# Designing a minibinder for an F5/8 type C domain

The binder covers a surface made mostly of loops, where aromatic and small nonpolar side chains lie among charged residues and exposed backbone. The target is an F5/8 type C domain-containing protein from Mamiellaceae. All structures and binding outcomes here are computed, not measured.

Target sequence: MTDMASPGAGASVVMATCSDERHPPHNALDEDERSFWVTTGLFPQEIVVKLGKTSQVTKVRTLTANVRKFSLEYCDDDEPIGFKPAFEVELGDKGPARLQTEVHQVNCRAKFLKFVIGSGWGDFASVHRISVF

Starting binder, 94 residues: GELKRRIIEVLREAAKSHSPARREVLLEVADFLKNNPDDGNADREELDRLVEELKDTGMDRLASNIAPLVVMGISQFESMADKVLAALRRNLSQ

Predicted structure:
Amino acid sequence: MTDMASPGAGASVVMATCSDERHPPHNALDEDERSFWVTTGLFPQEIVVKLGKTSQVTKVRTLTANVRKFSLEYCDDDEPIGFKPAFEVELGDKGPARLQTEVHQVNCRAKFLKFVIGSGWGDFASVHRISVF
Amino acid sequence: GELKRRIIEVLREAAKSHSPARREVLLEVADFLKNNPDDGNADREELDRLVEELKDTGMDRLASNIAPLVVMGISQFESMADKVLAALRRNLSQ
């Protein structure tokens, strides 16, 4: 099973609504779970991932901390315009001392994926890994 | 590192103006931070206990901000220290 969100598959971050110099958005894709993108402003915060090519996406896996409201949107155009909803959920609170793996089944054709952190359990939320299948 | 020291100072100062129950927990958290490394290798069982004590005394938001910092390593947040401290001070004023 190939992770389409890996840099080796041609994926990259094309937009994020916040960035800290030590914890930039591309850390969410670099396959090192010790690195992370962290929110630095008020919710909502967004990160847009461009896949190496337009693909059928069936599963998204994320490793996060402190994320509460979470949603995914997708777009299969050549530009990141006209995103459609894939899912919106409230993640369970596994406790603030825990990184939390979530797996979401989806069925969408996408070149761009927008991950939206709508709220957090604390003032800061972090994304340690995004995987797309 | 410097952020850990500043967080400890903020906790100890805030404890002076809180109820006895909250003061005890805040001082325990400060002591925990002082006695543990700030690189993500802090005692996780002790952290879990302190998180529950913070929640039991009505400091849920503070727990949600401090615990991830400890888990990921407080030293990782030096670049955003002012934002971290501002959030913690805000949590402690409620």

The binder meets the target through helices 3, 4 and 5 and the loop joining the last two. Each variant is compared with the running best, initially the starting design.

## 1. S79E

Problem: Does S79E tighten or loosen the modelled complex?

Solution: It loosens it. In the binder's loop, Ser79 hydrogen-bonds to target Asp20. Glutamate still rests against target Arg22 but loses that bond and brings negative charge near target Glu21. Both changes probably contribute.

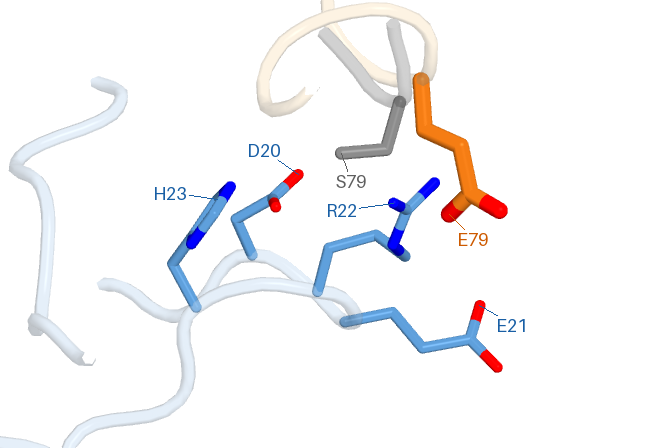
S79E, with the old side chain gray, the new one orange, and target Asp20, Glu21, Arg22 and His23 blue. Dashes in these pictures mark polar contacts in a single prediction; the text goes by what most predictions agree on, which may be fewer bonds.

## 2. S64T

Problem: Does S64T make the design bind better?

Solution: No, predicted binding is far worse. Binder Ser64, on helix 4, hydrogen-bonds through its backbone to target Asn66 and also bonds to the backbone of target Trp121. With threonine, no reliable complex emerges. Its extra methyl group may crowd the site or suit the helix poorly.

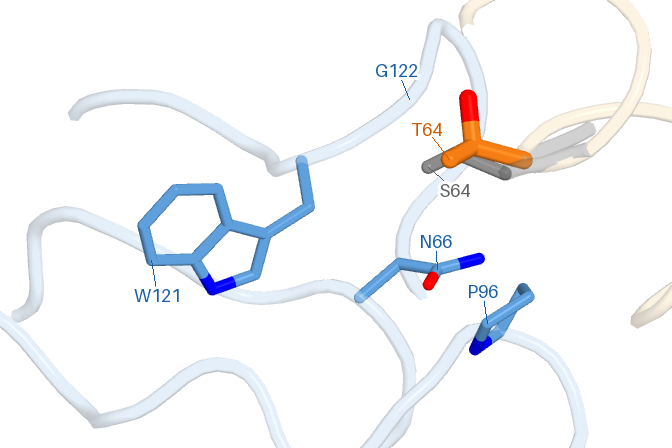
S64T beside target Asn66, Pro96, Trp121 and Gly122.

## 3. N65Q

Problem: What happens to binding with N65Q?

Solution: Predicted binding falls sharply. Binder Asn65, on helix 4, hydrogen-bonds to the backbone and side chain of target Asp123. Glutamine leaves the binder's placement uncertain, perhaps because an extra methylene carries the amide past its partners.

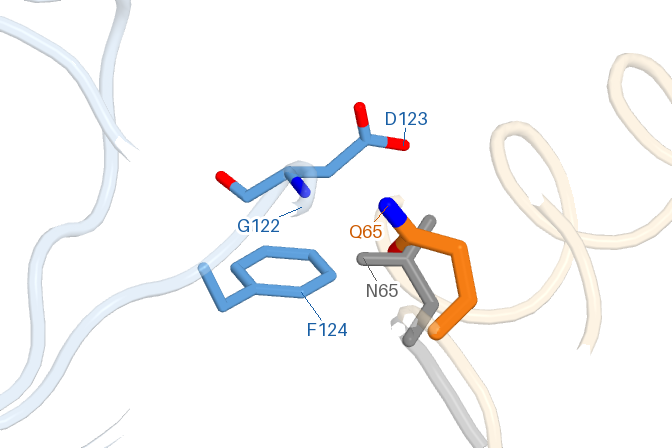
N65Q beside target Gly122, Asp123 and Phe124.

## 4. V51N

Problem: What is the verdict on V51N?

Solution: Unfavourable, with weaker predicted binding. Both side chains touch target Pro96 from helix 3, so no lost contact explains this. A polar amide may be a poorer partner than valine for the nonpolar proline ring.

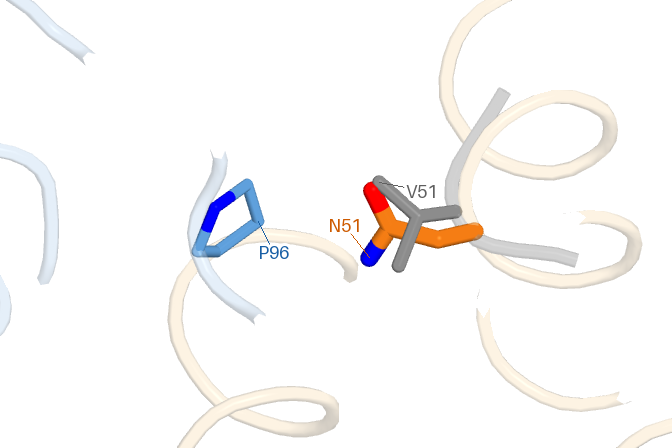
V51N beside target Pro96.

## 5. R44E

Problem: Does R44E help the binder stick?

Solution: No, computed binding stays roughly level. Binder Arg44, on helix 3, hydrogen-bonds to the backbone of target Ala97 but sits near the positive target Arg98. Glutamate makes no lasting contact, so the lost bond and relieved repulsion may cancel. The edit is not kept.

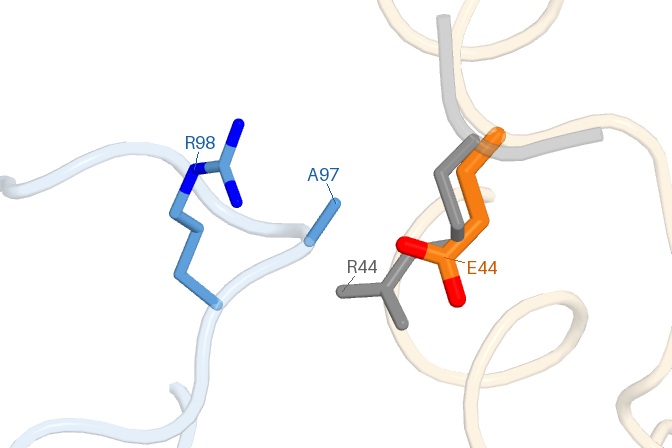
R44E beside target Ala97 and Arg98.

## 6. M80D

Problem: Is there any benefit from M80D?

Solution: None; it is a large predicted liability. Binder Met80 reaches from the loop to lie against target Asp20, Val38, Thr40 and Phe124. Aspartate yields no dependable bound arrangement, plausibly because it removes nonpolar packing and puts an acid near Asp20.

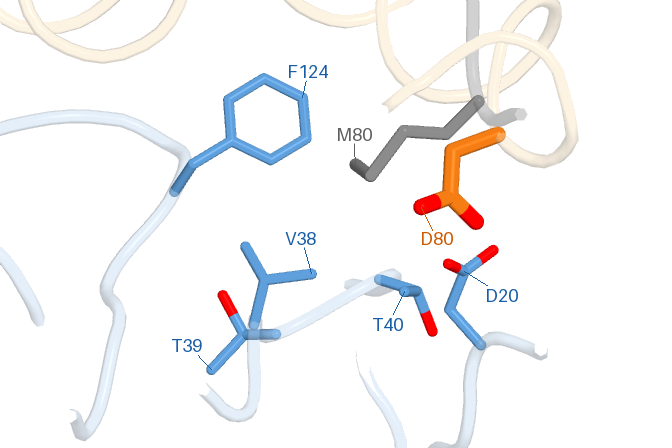
M80D beside target Asp20, Val38, Thr40 and Phe124.

## 7. M80Y

Problem: Does M80Y tighten or loosen the modelled complex?

Solution: It loosens it greatly, and the binder cannot be placed with confidence. Tyrosine offers nonpolar surface, but its rigid ring probably cannot fit where the slender, flexible methionine does.

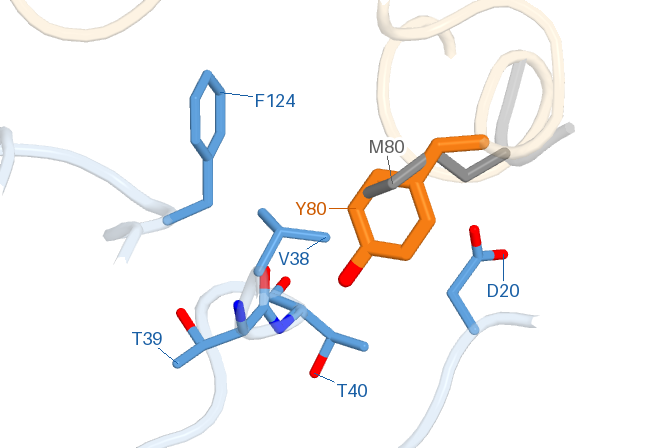
M80Y beside target Asp20, Val38, Thr40 and Phe124.

## 8. Q76N

Problem: Does Q76N improve binding?

Solution: No, predicted binding is much weaker. The shorter loop residue keeps its backbone hydrogen bond to target His23, and binder Lys83 even gains one to the backbone of target Thr40. The contacts do not explain the loss.

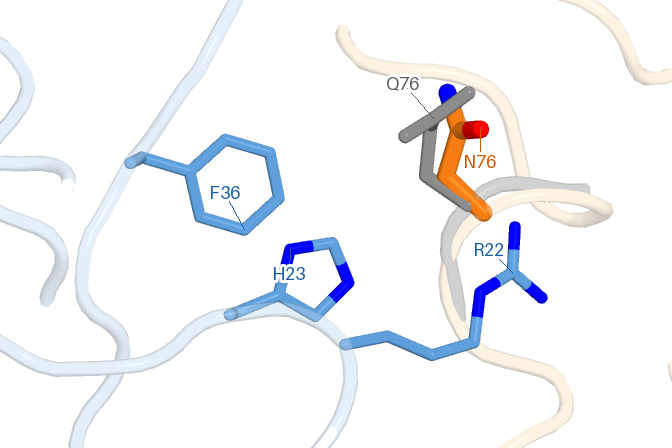
Q76N beside target Arg22, His23 and Phe36.

## 9. S79K

Problem: How does binding respond to S79K?

Solution: It drops steeply in the prediction. Lysine forms a salt bridge with target Glu21 but gives up serine's bond to target Asp20. As with S79E, binder Met80 loses contact with target Val38. Since both charges fare badly, serine's small size and hydroxyl probably matter most.

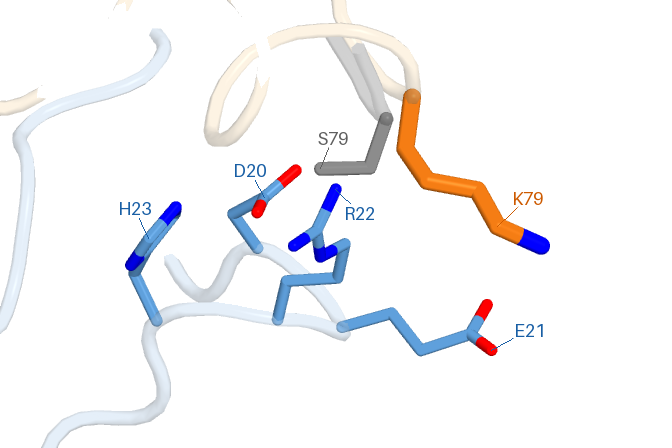
S79K beside target Asp20, Glu21, Arg22 and His23.

## 10. S64T and M72F

Problem: What is the verdict on S64T with M72F?

Solution: Strongly unfavourable for predicted binding. Binder Met72, on helix 4, lies against target Phe36 and His128, but the variant gives no trustworthy complex for comparison. S64T does the same alone, so this says little about M72F.

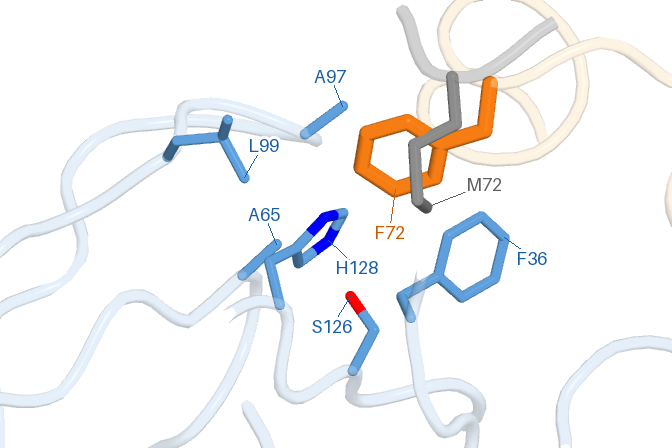
M72F beside target Phe36, Ala65, Leu99 and His128.

## 11. R23Q and M72F

Problem: Do R23Q and M72F together make the binder stick better?

Solution: Yes, predicted binding improves, and this becomes the running best. Binder Phe72 keeps methionine's contact with target His128 and trades target Phe36 for Ala65 and Leu99, nonpolar partners suited to a ring. Binder Arg61 gains a bond to the backbone of target Gly120, while contacts around target Pro96 and Ala97 rearrange.

Binder position 23, on helix 2, has no lasting target contact before or after. M72F seems the likelier cause, but neither edit is tested alone.

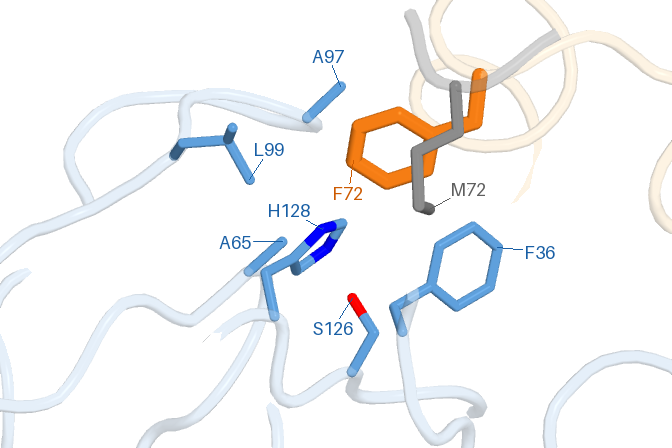
M72F among target Phe36, Ala65, Leu99 and His128.

## 12. P68V and V84F

Problem: Is there any benefit from P68V with V84F?

Solution: Neither benefit nor harm is predicted, and the pair is not kept. On helix 4, binder Pro68 rests on target Ala97, whereas valine only grazes target Asn66, Ala97 and Phe124. On helix 5, binder Phe84 meets target Phe124 as valine does. Other contacts come and go, and opposing effects could be hidden.

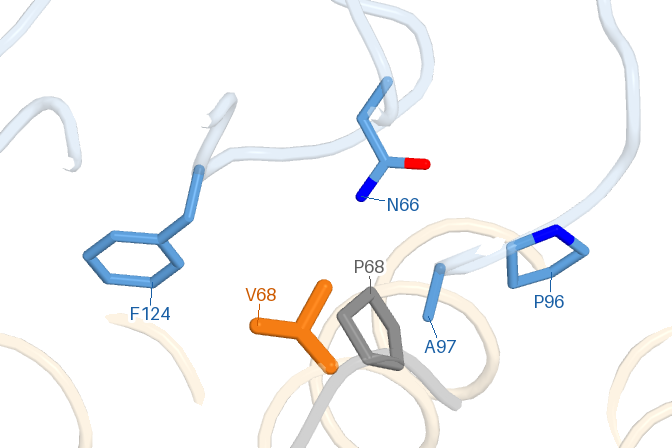
P68V beside target Asn66, Pro96, Ala97 and Phe124.

## 13. E78D

Problem: Does E78D tighten or loosen the modelled complex?

Solution: It tightens it, and E78D joins the running best. Neither acid makes a persistent target contact, so the contacts offer no explanation. The shorter side chain might favour the bound shape of the binder's loop.

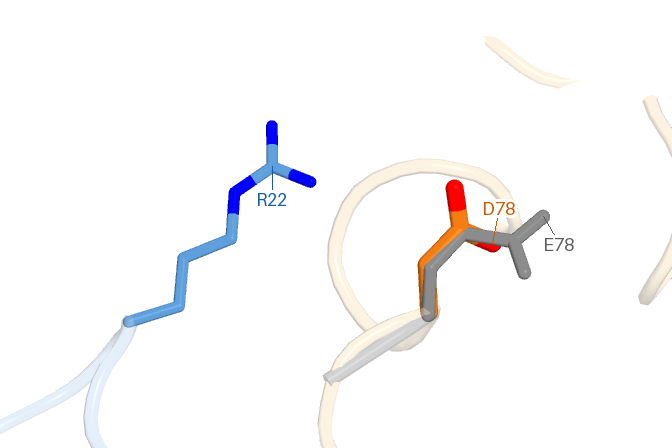
E78D near target Arg22.

## 14. R61K

Problem: Does R61K make the design bind better?

Solution: No, it is predicted to bind worse. On helix 4, lysine preserves the salt bridge to target Asp123 and the packing against target Gly122, but loses the hydrogen bond to that glycine's backbone. Arginine's broad guanidinium group seems better able to serve both partners.

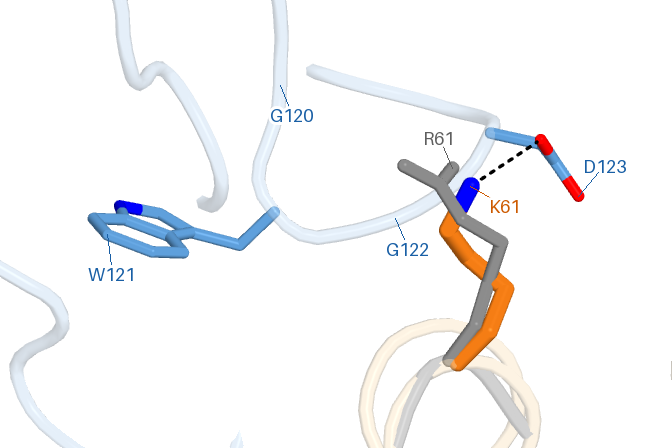
R61K beside target Gly120, Trp121, Gly122 and Asp123.

## 15. P68F

Problem: What happens to binding with P68F?

Solution: Predicted binding increases, and the edit is carried forward. Where proline touches target Ala97, phenylalanine spreads across target Val38, Asn66, Phe124, Ala125 and Ser126. This wider packing apparently outweighs the lost contacts of binder Val51 with target Pro96 and binder Ser64 with target Asn66.

Removing proline might also help helix 4. However, valine brings no gain when paired with V84F, which tentatively points to the ring's reach.

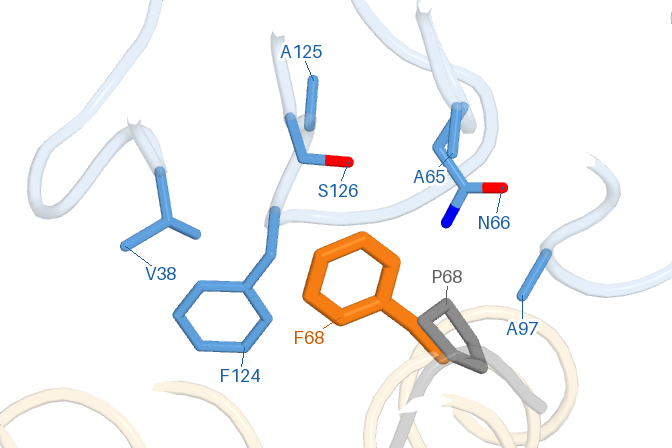
P68F beside target Val38, Asn66, Phe124, Ala125 and Ser126.

## 16. N91Y

Problem: What is the verdict on N91Y?

Solution: Neutral; computed binding is about the same, and the running best stands. Binder Asn91, on helix 5, hydrogen-bonds to target Asp123, while tyrosine finds no steady partner. The bond seems dispensable, perhaps because binder Arg61 and Asn65 already engage that aspartate.

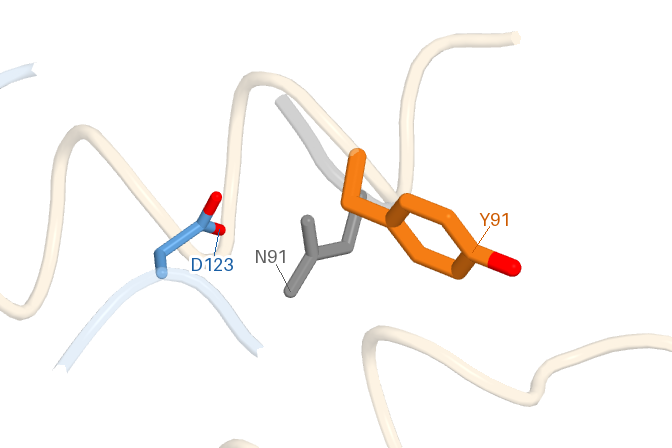
N91Y near target Asp123.

## 17. M80R

Problem: Does M80R help the binder stick?

Solution: No, predicted binding is far worse. Arginine gains a salt bridge to target Asp20 and a bond to the backbone of target Thr39, but loses methionine's contact with target Phe124. Binder Ala87 also parts from target Asp123. The new bonds probably cannot repay the lost packing and the cost of confining a charge in a partly nonpolar site.

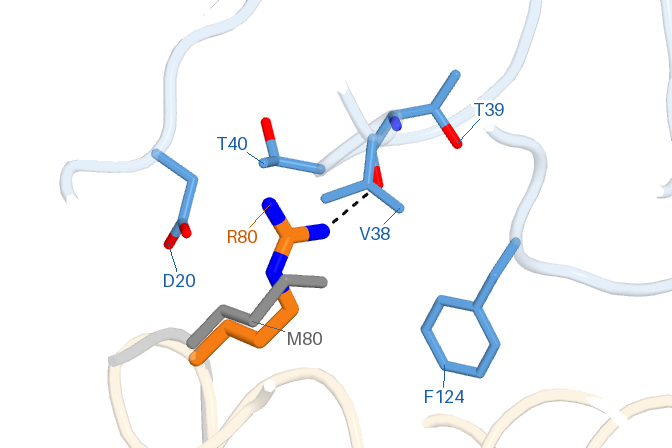
M80R beside target Asp20, Val38, Thr39, Thr40 and Phe124.

## 18. S75A and V84P

Problem: Is there any benefit from S75A with V84P?

Solution: None; the predicted penalty is large. In the loop, binder Ala75 retains the backbone bond to target Arg22, and binder Pro84 still touches target Phe124, so the contacts give no reason. Proline may disrupt helix 5, though losing serine's hydroxyl could also matter.

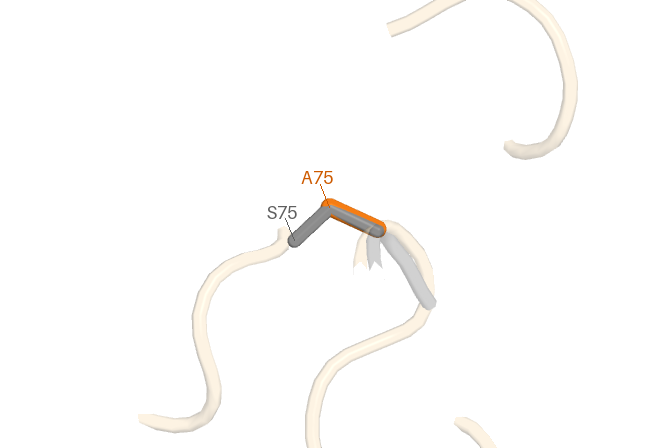
S75A, with no target residue close enough to be drawn.

## 19. F77Y and R90S

Problem: Do F77Y and R90S tighten or loosen the modelled complex?

Solution: They loosen it. Binder Tyr77, in the loop, lies against target Phe36 just as phenylalanine does. On helix 5, binder Arg90 only brushes target Leu42, and serine makes no lasting contact. Either the added ring hydroxyl or the lost positive charge could be responsible.

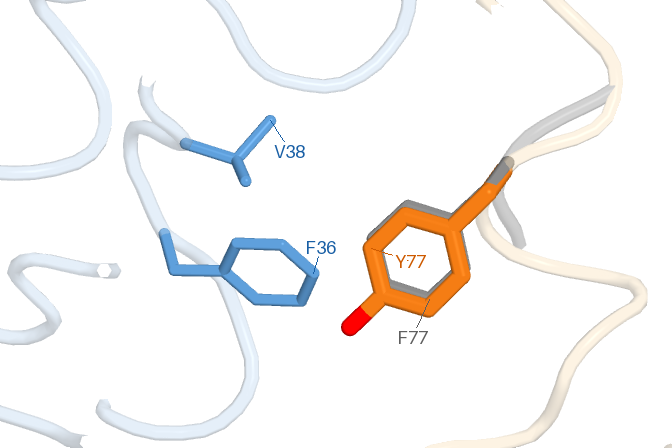
F77Y beside target Phe36 and Val38.

## The overall best design

The best design carries R23Q, P68F, M72F and E78D. It is predicted to bind far better than the start, with a confidently modelled interface.

Final sequence: GELKRRIIEVLREAAKSHSPARQEVLLEVADFLKNNPDDGNADREELDRLVEELKDTGMDRLASNIAFLVVFGISQFDSMADKVLAALRRNLSQ

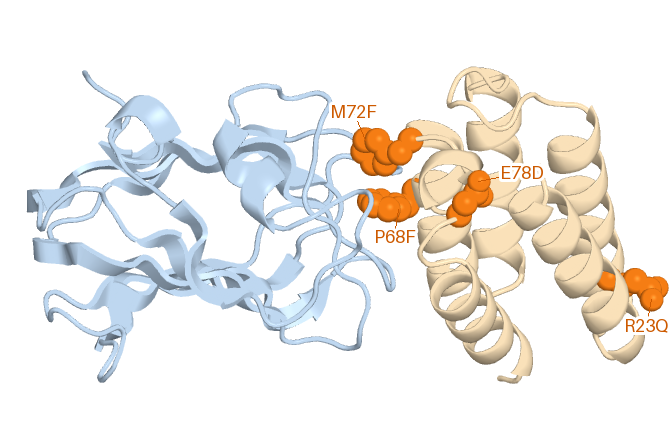
The final complex, with the target pale blue, the binder pale orange, and side chains that differ from the start as orange spheres.

## What this target wants

The predictions favour aromatic packing from helix 4. Binder Phe68 covers the patch around target Val38 and Phe124, and binder Phe72, whose gain comes together with R23Q, meets target Ala65, Leu99 and His128. On the same helix, they favour keeping Arg61, Ser64 and Asn65 to hydrogen-bond with the target loop from Trp121 to Asp123.

In the binder's loop, they favour a small Ser79 bonded to target Asp20 and a flexible, uncharged Met80 against target Val38, Thr40 and Phe124. Binder Gln76 and Asp78 are also preferred, for unclear reasons. Binder positions 44 and 91 tolerate the edits tried, while position 51 does better with valine than asparagine.

The predictions argue against long, charged side chains at binder position 79, charge or a bulky ring at 80, and possibly proline in helix 5. Even the conservative swaps at binder positions 61, 64, 65 and 76 weaken modelled binding, and a new salt bridge is no assurance of a gain.